# Refining a minibinder against a Planctomycetota ferredoxin

The target is a ferredoxin from Planctomycetota.

Target sequence: MKDVKNGKPEVASAAKKAVKLGFGRSSHVLVICMDRKTGKCCKGEAMAEAWKHLKTRCRELRKAGHAPVIRIKSACLDICKAGPIIGVLPDDVWYGFCTPAVIDRIFDEHLAKGDIVNEYVIASNQQTS

Starting minibinder: GKYLENEDEFPLPGAKDLSDLTPEERERVEVYIAIALAAINQAYEKLGYEPVTLEQAEELEVGLDKDDPLDVEIVMRFKPKRKKN

Computed backbone of the complex, before any changes:
């Protein structure tokens, strides 16, 4: 019997449950940075448009039988420019200027084929020391 | 017209507290939230922020699609603190 003495390993347990739900190695989590209150990242209309389009594309992938893609609307990530900003995890690639057209490229190229859309990358995963 | 609307007519009907979910829906939502939290903390680590816990969320909303139970929407908002190194 396993007991949860520290109460913190739930993240690892959640990962196992995610695999059971079909979030295998092809699953991605998209974090969209939504700083509408300060306006420094981008205007609220562009932000709402990006979120709506992201929702549409996630649903299309799911209906086509792909592993689910989780989309997260996050408040400011303190980048403060080049919005809308979308981070693709676990890949740790961050895109800026994410209009619906850029989102389509992220889905069609990065998520579907593994091809990073280099033109819009503002940060990518390289371990920092 | 809207200047300060609930930004995207993004309704999260019936999921503000988890008590409105069936047991199957609740298990699924908890998994999604855990994955989302882990993903956000991976991003925060890259950006030099201290990790956050779910209890620190200033906003947490979850939406479920009744026609596609694997289509889960999550809205999370935190105010993370920078690491001191």
């Amino acid at each position: 019997m396993k007991d949860v003495k520290n109460g913190k390993p739930e993240v690892a347990s959640a990962a196992k449950k995610a695999v059971k739900l079909g979030f295998g190695r092809s699953s991605h989590v998209l974090v969209i940075c939504m700083d509408r209150k300060t306006g420094k990242c981008c205007k609220g209309e562009a932000m709402a448009e990006a979120w709506k389009h992201l929702k549409t594309r996630c649903r299309e992938l799911r209906k086509a039988g792909h592993a689910p893609v989780i989309r997260i609307k996050s408040a400011c990530l303190d980048i403060c420019k080049a919005g809308p900003i979308i981070g693709v995890l676990p890949d740790d690639v961050w895109y800026g200027f994410c209009t619906p057209a850029v989102i389509d490229r992220i889905f069609d190229e990065h998520l579907a084929k593994g091809d990073i859309v280099n033109e819009y990358v503002i940060a990518s995963n390289q371990q920092t020391s | 017209g809207k200047y300060l609307e609930n930004e995207d007519e993004f309704p999260l009907p019936g999921a503000k507290d988890l008590s409105d979910l069936t047991p199957e829906e609740r298990e699924r939502v908890e998994v999604y939230i855990a994955i989302a939290l882990a993903a956000i903390n991976q991003a925060y680590e890259k950006l030099g922020y201290e990790p956050v816990t779910l209890e620190q969320a200033e906003e947490l909303e979850v939406g479920l699609d009744k026609d596609d139970p694997l289509d889960v929407e999550i809205v999370m908002r935190f105010k993370p603190k920078r690491k001191k190194n």

No binding was measured; every structure and effect described here is a computational prediction.

## The binder's helix and strand

The first step is Val31→Glu + Val72→Leu, and predicted binding strength seems level with that of the starting design. In the binder's helix, Val31 rests against target Lys17, Ala18 and Leu21, whereas glutamate only grazes Leu21. Either side chain at binder strand position 72 just brushes target Arg71. The binder shifts and its Glu73 gains a hydrogen bond to target Trp51, perhaps offsetting the lost packing. The starting design remains the current lead.

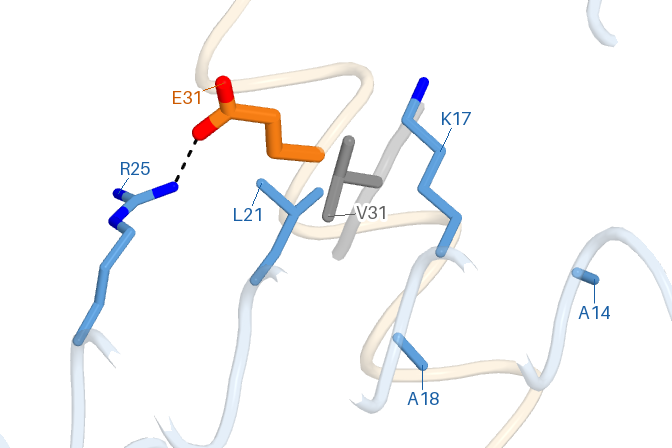
Val31→Glu, with the old side chain in gray, the new one in orange, and target residues including Lys17, Ala18 and Leu21 in blue. Each close-up shows one of several predicted models, with close polar atoms joined by dashes; the text counts only contacts that most of the models share.

With Ile40→Met in place, the binder is predicted to bind far better. Isoleucine at this helix position makes no steady contact, but methionine reaches target strand residues Val31, Ile72 and Ser74. Its longer, flexible side chain probably fills unused space on this largely nonpolar surface. Binder Glu27 also gains a salt bridge to target Lys17. This variant becomes the current lead.

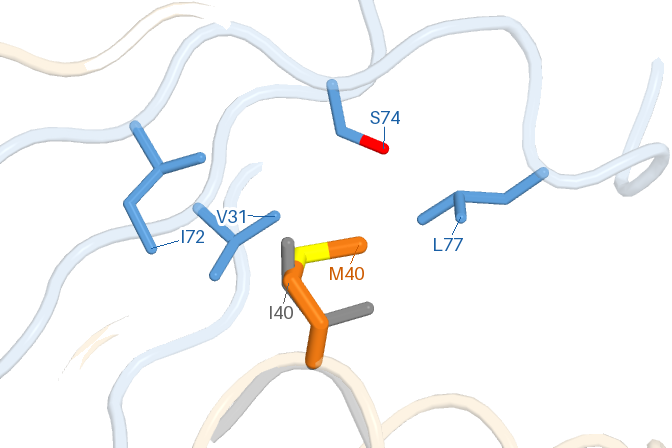
Ile40→Met with target Val31, Ile72, Ser74 and Leu77.

## Around the target's basic residues

With Leu70→Ile applied, predicted binding is greatly reduced. Leucine in this binder loop touches target Phe23, Arg62 and Pro68; isoleucine keeps only Arg62. Binder Val72 also loses its backbone hydrogen bond to target Arg71. Since the two side chains are isomers, shape is the likely cause: isoleucine branches closer to the backbone. Leucine stays.

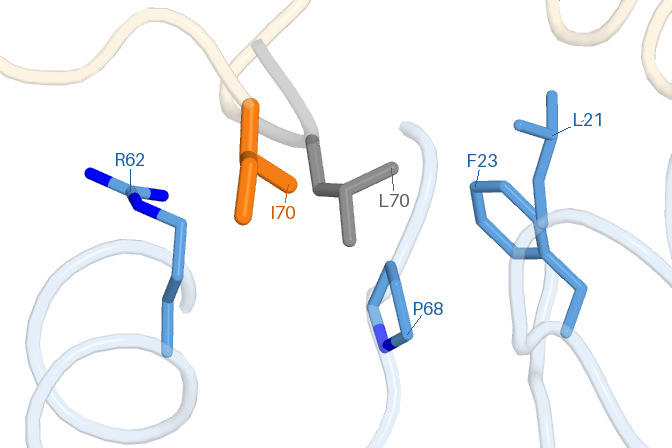
Leu70→Ile with target Leu21, Phe23, Arg62 and Pro68.

For the Glu27→Leu variant, computed affinity declines sharply. Both side chains lie against target Lys17 from the binder's helix, but only glutamate can form the salt bridge. Charge pairing seems to matter more here than nonpolar contact, so glutamate is kept.

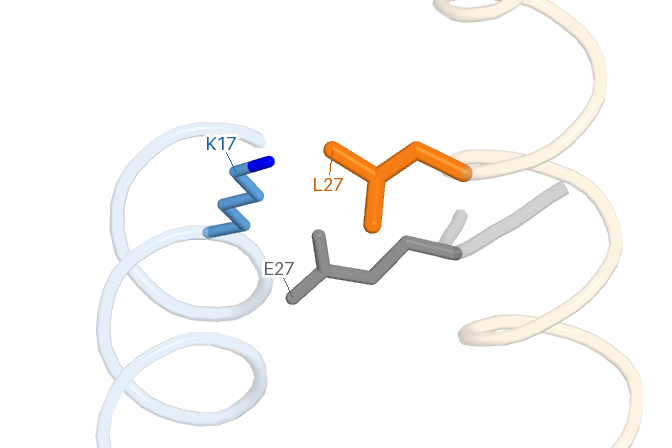
Glu27→Leu beside target Lys17.

The Asp71→Glu + Glu73→Ala variant is expected to lose affinity. In the binder's loop, Glu71 preserves aspartate's salt bridges to target Arg59 and Arg71. On the strand, Ala73 still touches target Trp51 and Arg71 but cannot pair with target Lys55 or Arg71. That missing charge is the likelier cause, though neither replacement is tested alone. Both are dropped.

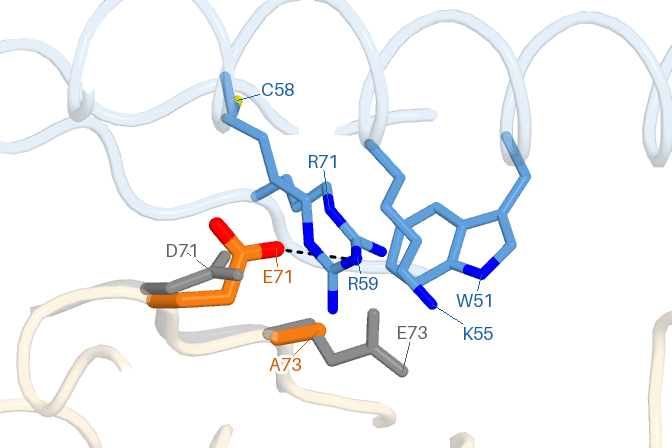
Asp71→Glu + Glu73→Ala with target Trp51, Lys55, Arg59 and Arg71.

## Along the helix and into the loop

In the model, Tyr32→Met + Lys46→Phe + Glu73→Asp appears to boost binding. Binder Met32 retains tyrosine's contact with target Phe23 and adds Ile70. Farther along the helix, Phe46 gives up lysine's salt bridge to target Asp92 but spreads across Asp92, Trp94, Ala123, Ser124 and Asn125. Binder Asp73 preserves the salt bridges to target Lys55 and Arg71. Broader packing may explain the gain, but no single replacement can take the credit. All three enter the current lead.

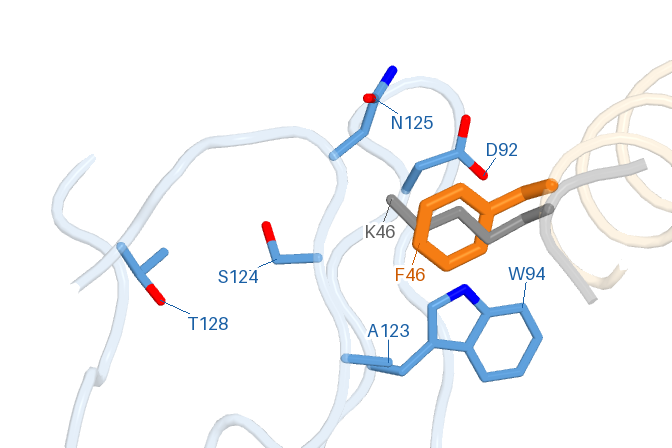
Lys46→Phe with target Asp92, Trp94, Ala123, Ser124 and Asn125.

Predicted binding strength for Val31→Tyr seems far lower than for the current lead. Tyrosine keeps target Leu21 and reaches Phe23, but leaves Lys17 and Ala18. The neighboring binder residues Arg28 and Met32 lose their contacts with target Leu21 and Phe23, respectively, suggesting that the ring crowds them out. Valine stays.

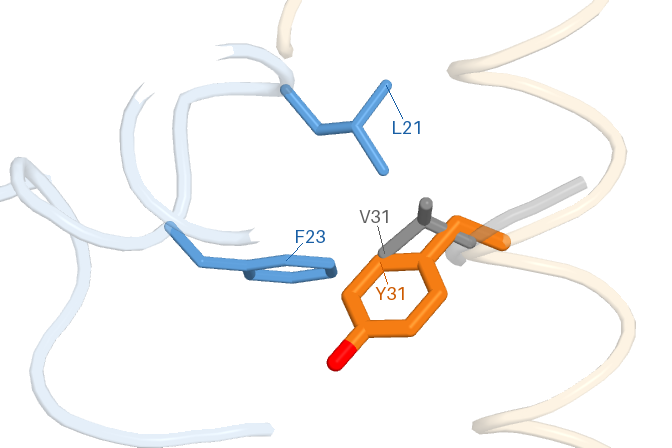
Val31→Tyr with target Leu21 and Phe23, the old binder overlaid on the new pose.

With Ala34→Asp + Leu70→Asn in place, the modelled binder plausibly binds worse. Binder helix position 34 has no steady target contact either way. Asn70 retains target Arg62 but loses Pro68, as isoleucine did. A polar amide may be a poor stand-in for leucine, although an indirect effect of Asp34 is possible. Neither is kept.

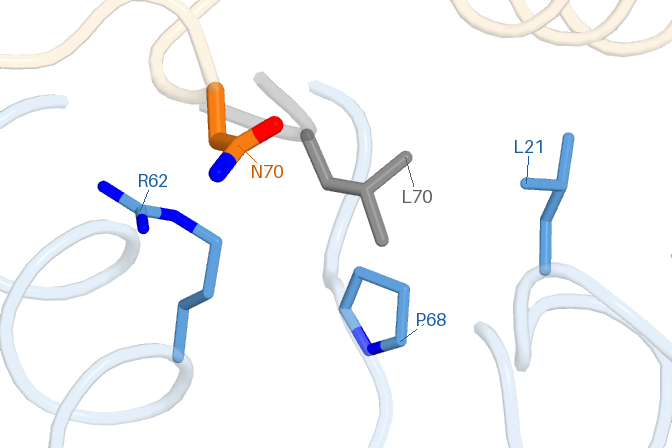
Leu70→Asn with target Leu21, Arg62 and Pro68.

## The far ends of the helix and strand

With Leu47→Phe + Met76→Phe applied, predicted binding is maintained. On the binder's helix, Phe47 adds target Ile79 to leucine's contacts with Leu77 and Trp94. On the strand, Phe76 keeps methionine's packing against target Ile72 and its backbone hydrogen bond to Lys73, and adds a backbone bond to Ala75. The extra contacts bring no clear benefit, and the current lead is unchanged.

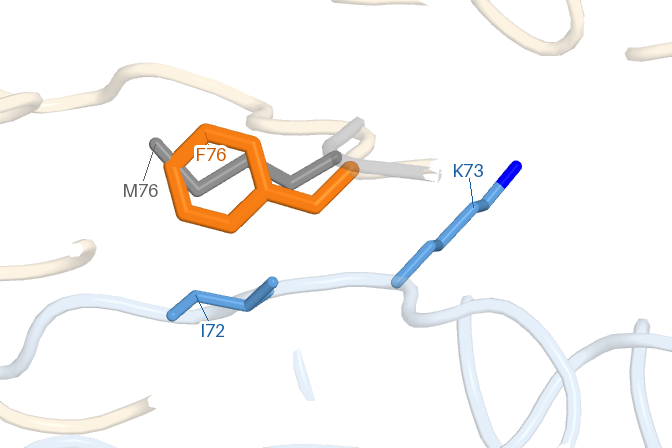
Met76→Phe with target Ile72 and Lys73.

For Leu47→Phe + Met76→Phe + Lys79→Glu, computed affinity holds steady. The phenylalanines repeat their contacts from the previous step. Binder loop position 79 has no steady partner with either charge, which probably explains why the reversal matters little. None of these replacements is adopted.

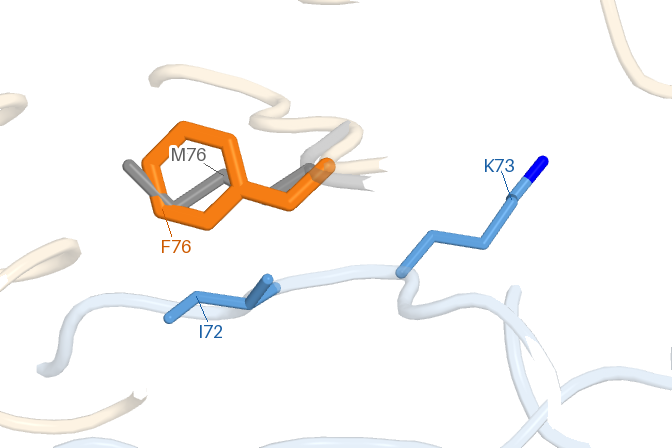
Met76→Phe in the three-replacement variant, with target Ile72 and Lys73.

The Ala39→Leu + Leu47→Phe + Asp71→Glu variant is expected to lose much of its affinity. Binder Leu39 touches the same target residues as alanine, Val29 and Leu89, while Phe47 now meets only Ile79, leaving Leu77 and Trp94. Binder Glu71 keeps its salt bridge to target Arg71 but trades Arg59 for Arg62. Since Phe47 was tolerated earlier, one possibility is that the bulkier Leu39 wedges the helix away. The set is discarded.

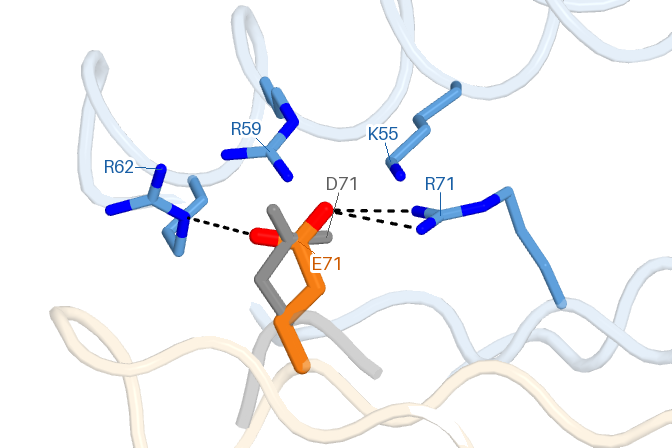
Asp71→Glu with target Lys55, Arg59, Arg62 and Arg71.

## Across the helix face and adjoining strand

In the model, Glu27→Arg + Leu47→Lys appears to compromise binding severely. Binder Arg27 loses touch with target Lys17, whose charge it now shares. Binder Lys47 abandons target Leu77 and only skims Trp94, placing a charge where leucine made nonpolar contacts. The binder shifts, and either replacement could be responsible. The current lead stands.

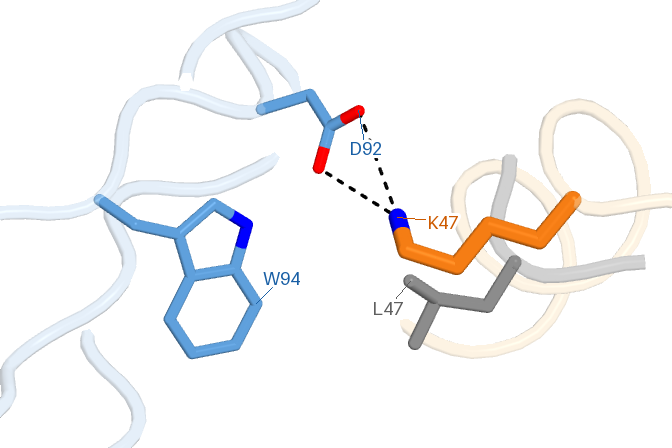
Leu47→Lys with target Asp92 and Trp94, the old binder overlaid on the new pose.

Predicted binding strength for Val31→Ile + Ile74→Arg seems far lower than for the current lead. Binder Ile31 keeps target Lys17 and Ala18 but exchanges Leu21 for Ala14. Binder Arg74 retains the backbone bond to target Lys73 and adds contact with Ile70. These modest changes do not readily explain so large a drop, though a positive charge near the target's basic strand may contribute. Neither is kept.

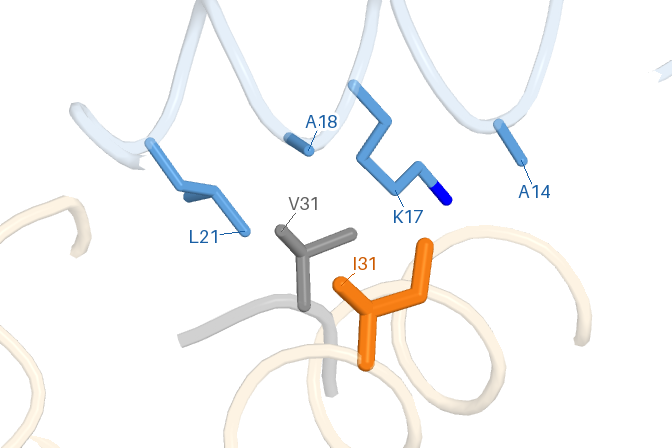
Val31→Ile with target Ala14, Lys17, Ala18 and Leu21.

With Ala36→Ile + Asp71→Leu + Val72→Thr in place, the binder is predicted to bind far worse. On the helix, Ile36 adds target Ile70 to alanine's contact with Ile72. Binder Leu71 rests on target Cys58 and Arg59 but forfeits the salt bridges to Arg59 and Arg71, and binder Thr72 makes no steady contact. Binder Ile74 also loses its backbone bond to target Lys73. Lost charge pairing and a loosened strand may both contribute. All three are dropped.

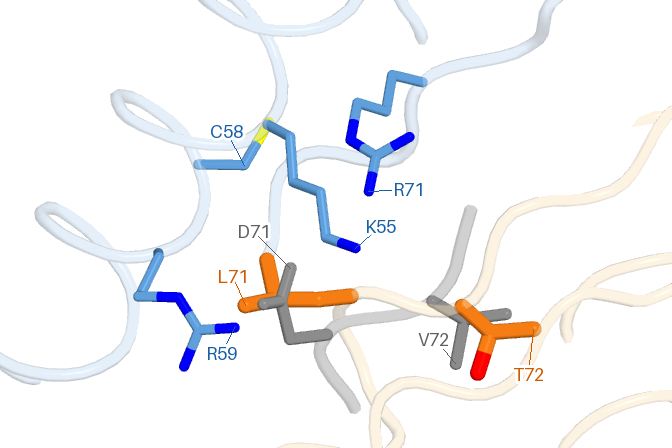
Asp71→Leu + Val72→Thr with target Lys55, Cys58, Arg59 and Arg71.

With Ile35→Val + Phe46→Trp + Asp73→Ile applied, predicted binding is greatly reduced. The shorter binder Val35 leaves target Phe23 and Ile70 and hardly reaches Val29. Binder Trp46 touches only target Ile79 and Ala123, losing most of phenylalanine's footprint. Binder Ile73 keeps target Trp51 but cannot form salt bridges. The pose changes too, so the loss cannot be assigned to one site. The current lead stays.

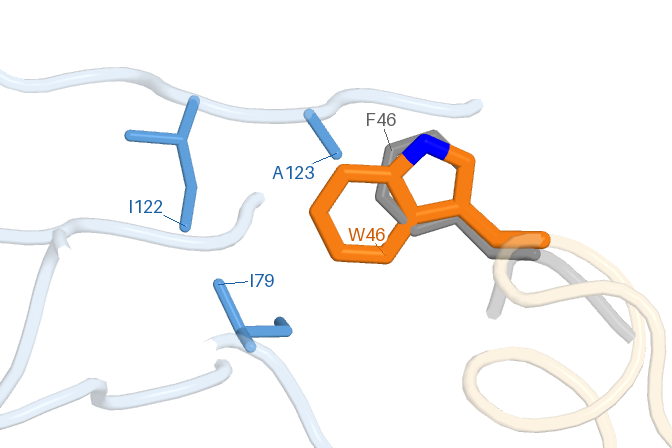
Phe46→Trp with target Ile79, Ile122 and Ala123, the old binder overlaid on the new pose.

## Loops and the strand's edge

For Leu12→Val + Gln42→Arg + Leu70→Val, computed affinity declines sharply. Binder loop position 12 makes no steady contact either way. On the helix, Arg42 keeps glutamine's hydrogen bond to the backbone of target Pro90 and turns its hydrogen bond with Asp92 into a salt bridge. Binder Val70 leaves target Arg62 and Pro68 for Phe23. Because valine branches like isoleucine, which fared badly alone, Val70 is the main suspect. The set is discarded.

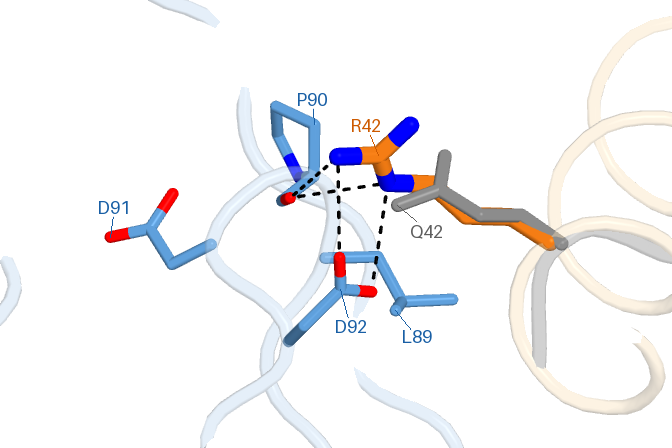
Gln42→Arg with target Leu89, Pro90 and Asp92.

The Met76→Phe + Arg77→Pro variant is expected to gain affinity. Binder Phe76 again lies on target Ile72 and makes backbone bonds to Lys73 and Ala75. Pro77, in the following loop, has less contact with target Ala75 than arginine did. Binder Arg28 and Val72 gain hydrogen bonds to target Leu21 and Arg71, respectively, while binder Leu70 lets go of target Pro68. Phe76 brought no gain alongside Phe47, so proline may help by stiffening the strand's exit, though it is never tested alone. The pair joins the current lead.

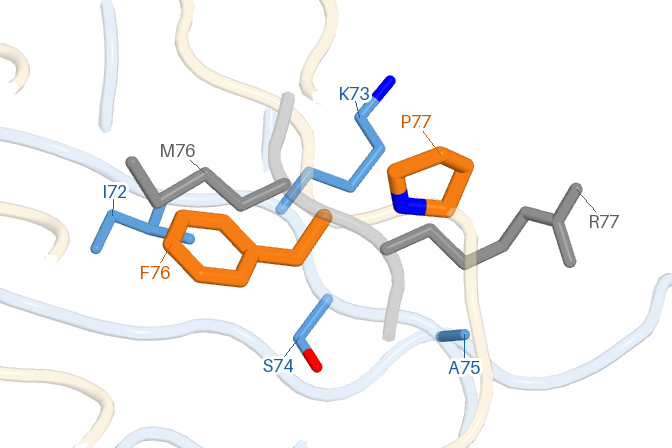
Met76→Phe + Arg77→Pro with target Ile72, Lys73, Ser74 and Ala75.

In the model, Leu4→Phe appears to be neutral for binding. Neither side chain in this binder loop makes steady contact with the target. Binder Arg28 loses its hydrogen bond to the backbone of target Leu21, with no evident cost. Leucine stays.

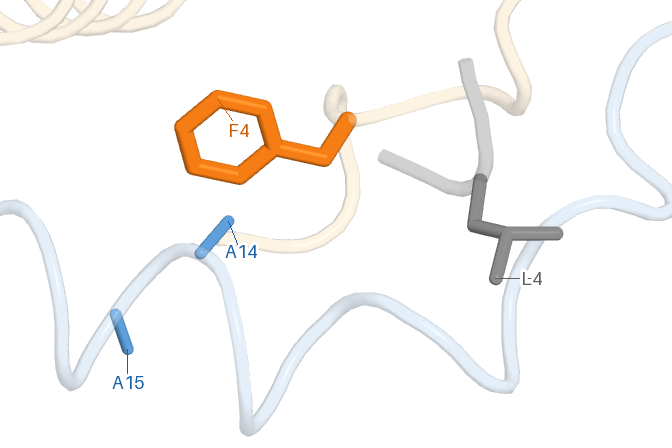
Leu4→Phe with target Ala14 and Ala15, the old binder overlaid on the new pose.

## What this target wants from a binder

The best design carries Tyr32→Met + Ile40→Met + Lys46→Phe + Glu73→Asp + Met76→Phe + Arg77→Pro. It is predicted to bind far better than the starting design, with a confidently modelled interface.

Final minibinder: GKYLENEDEFPLPGAKDLSDLTPEERERVEVMIAIALAAMNQAYEFLGYEPVTLEQAEELEVGLDKDDPLDVDIVFPFKPKRKKN

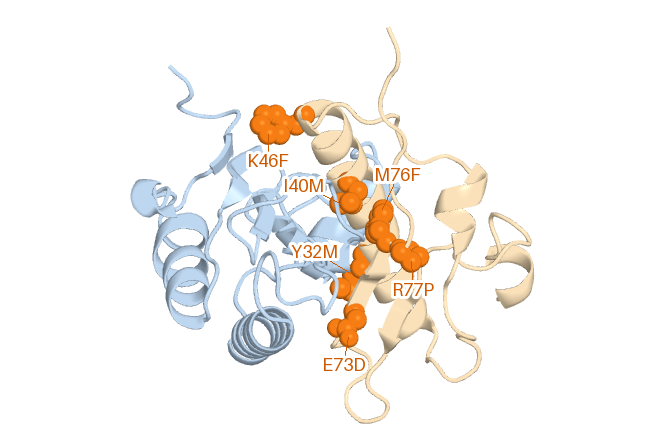
The whole final complex, with the target in pale blue, the binder in pale orange and side chains that differ from the start as orange spheres.

The predictions favor a helix with a well-fitted nonpolar face. The clearest single gain is binder Met40, reaching target Val31 and Ile72. Binder Met32 and Ile35 cover target Phe23 and Ile70, while binder Phe46 and Leu47 meet target Trp94. Small binder residues Val31, Ala36 and Ala39 complete this face.

They also favor acids opposite the target's basic residues: binder Glu27 against target Lys17, binder Asp71 against target Arg59 and Arg71, and binder Asp73 against target Lys55 and Arg71. Next to these, leucine is the best residue tried at binder position 70. The binder's strand pairs with the backbone of target Lys73 and Ala75, and Phe76 with Pro77 is favored at its end.

The predictions argue against removing those acids, placing an aromatic ring at binder position 31, or putting a side chain that branches near the backbone at binder position 70. Variants with more bulk at binder position 36 or 39, tryptophan at 46, or a positive charge at 47 or 74 also fare poorly, though always alongside other replacements. Additional contacts alone do not ensure better predicted binding.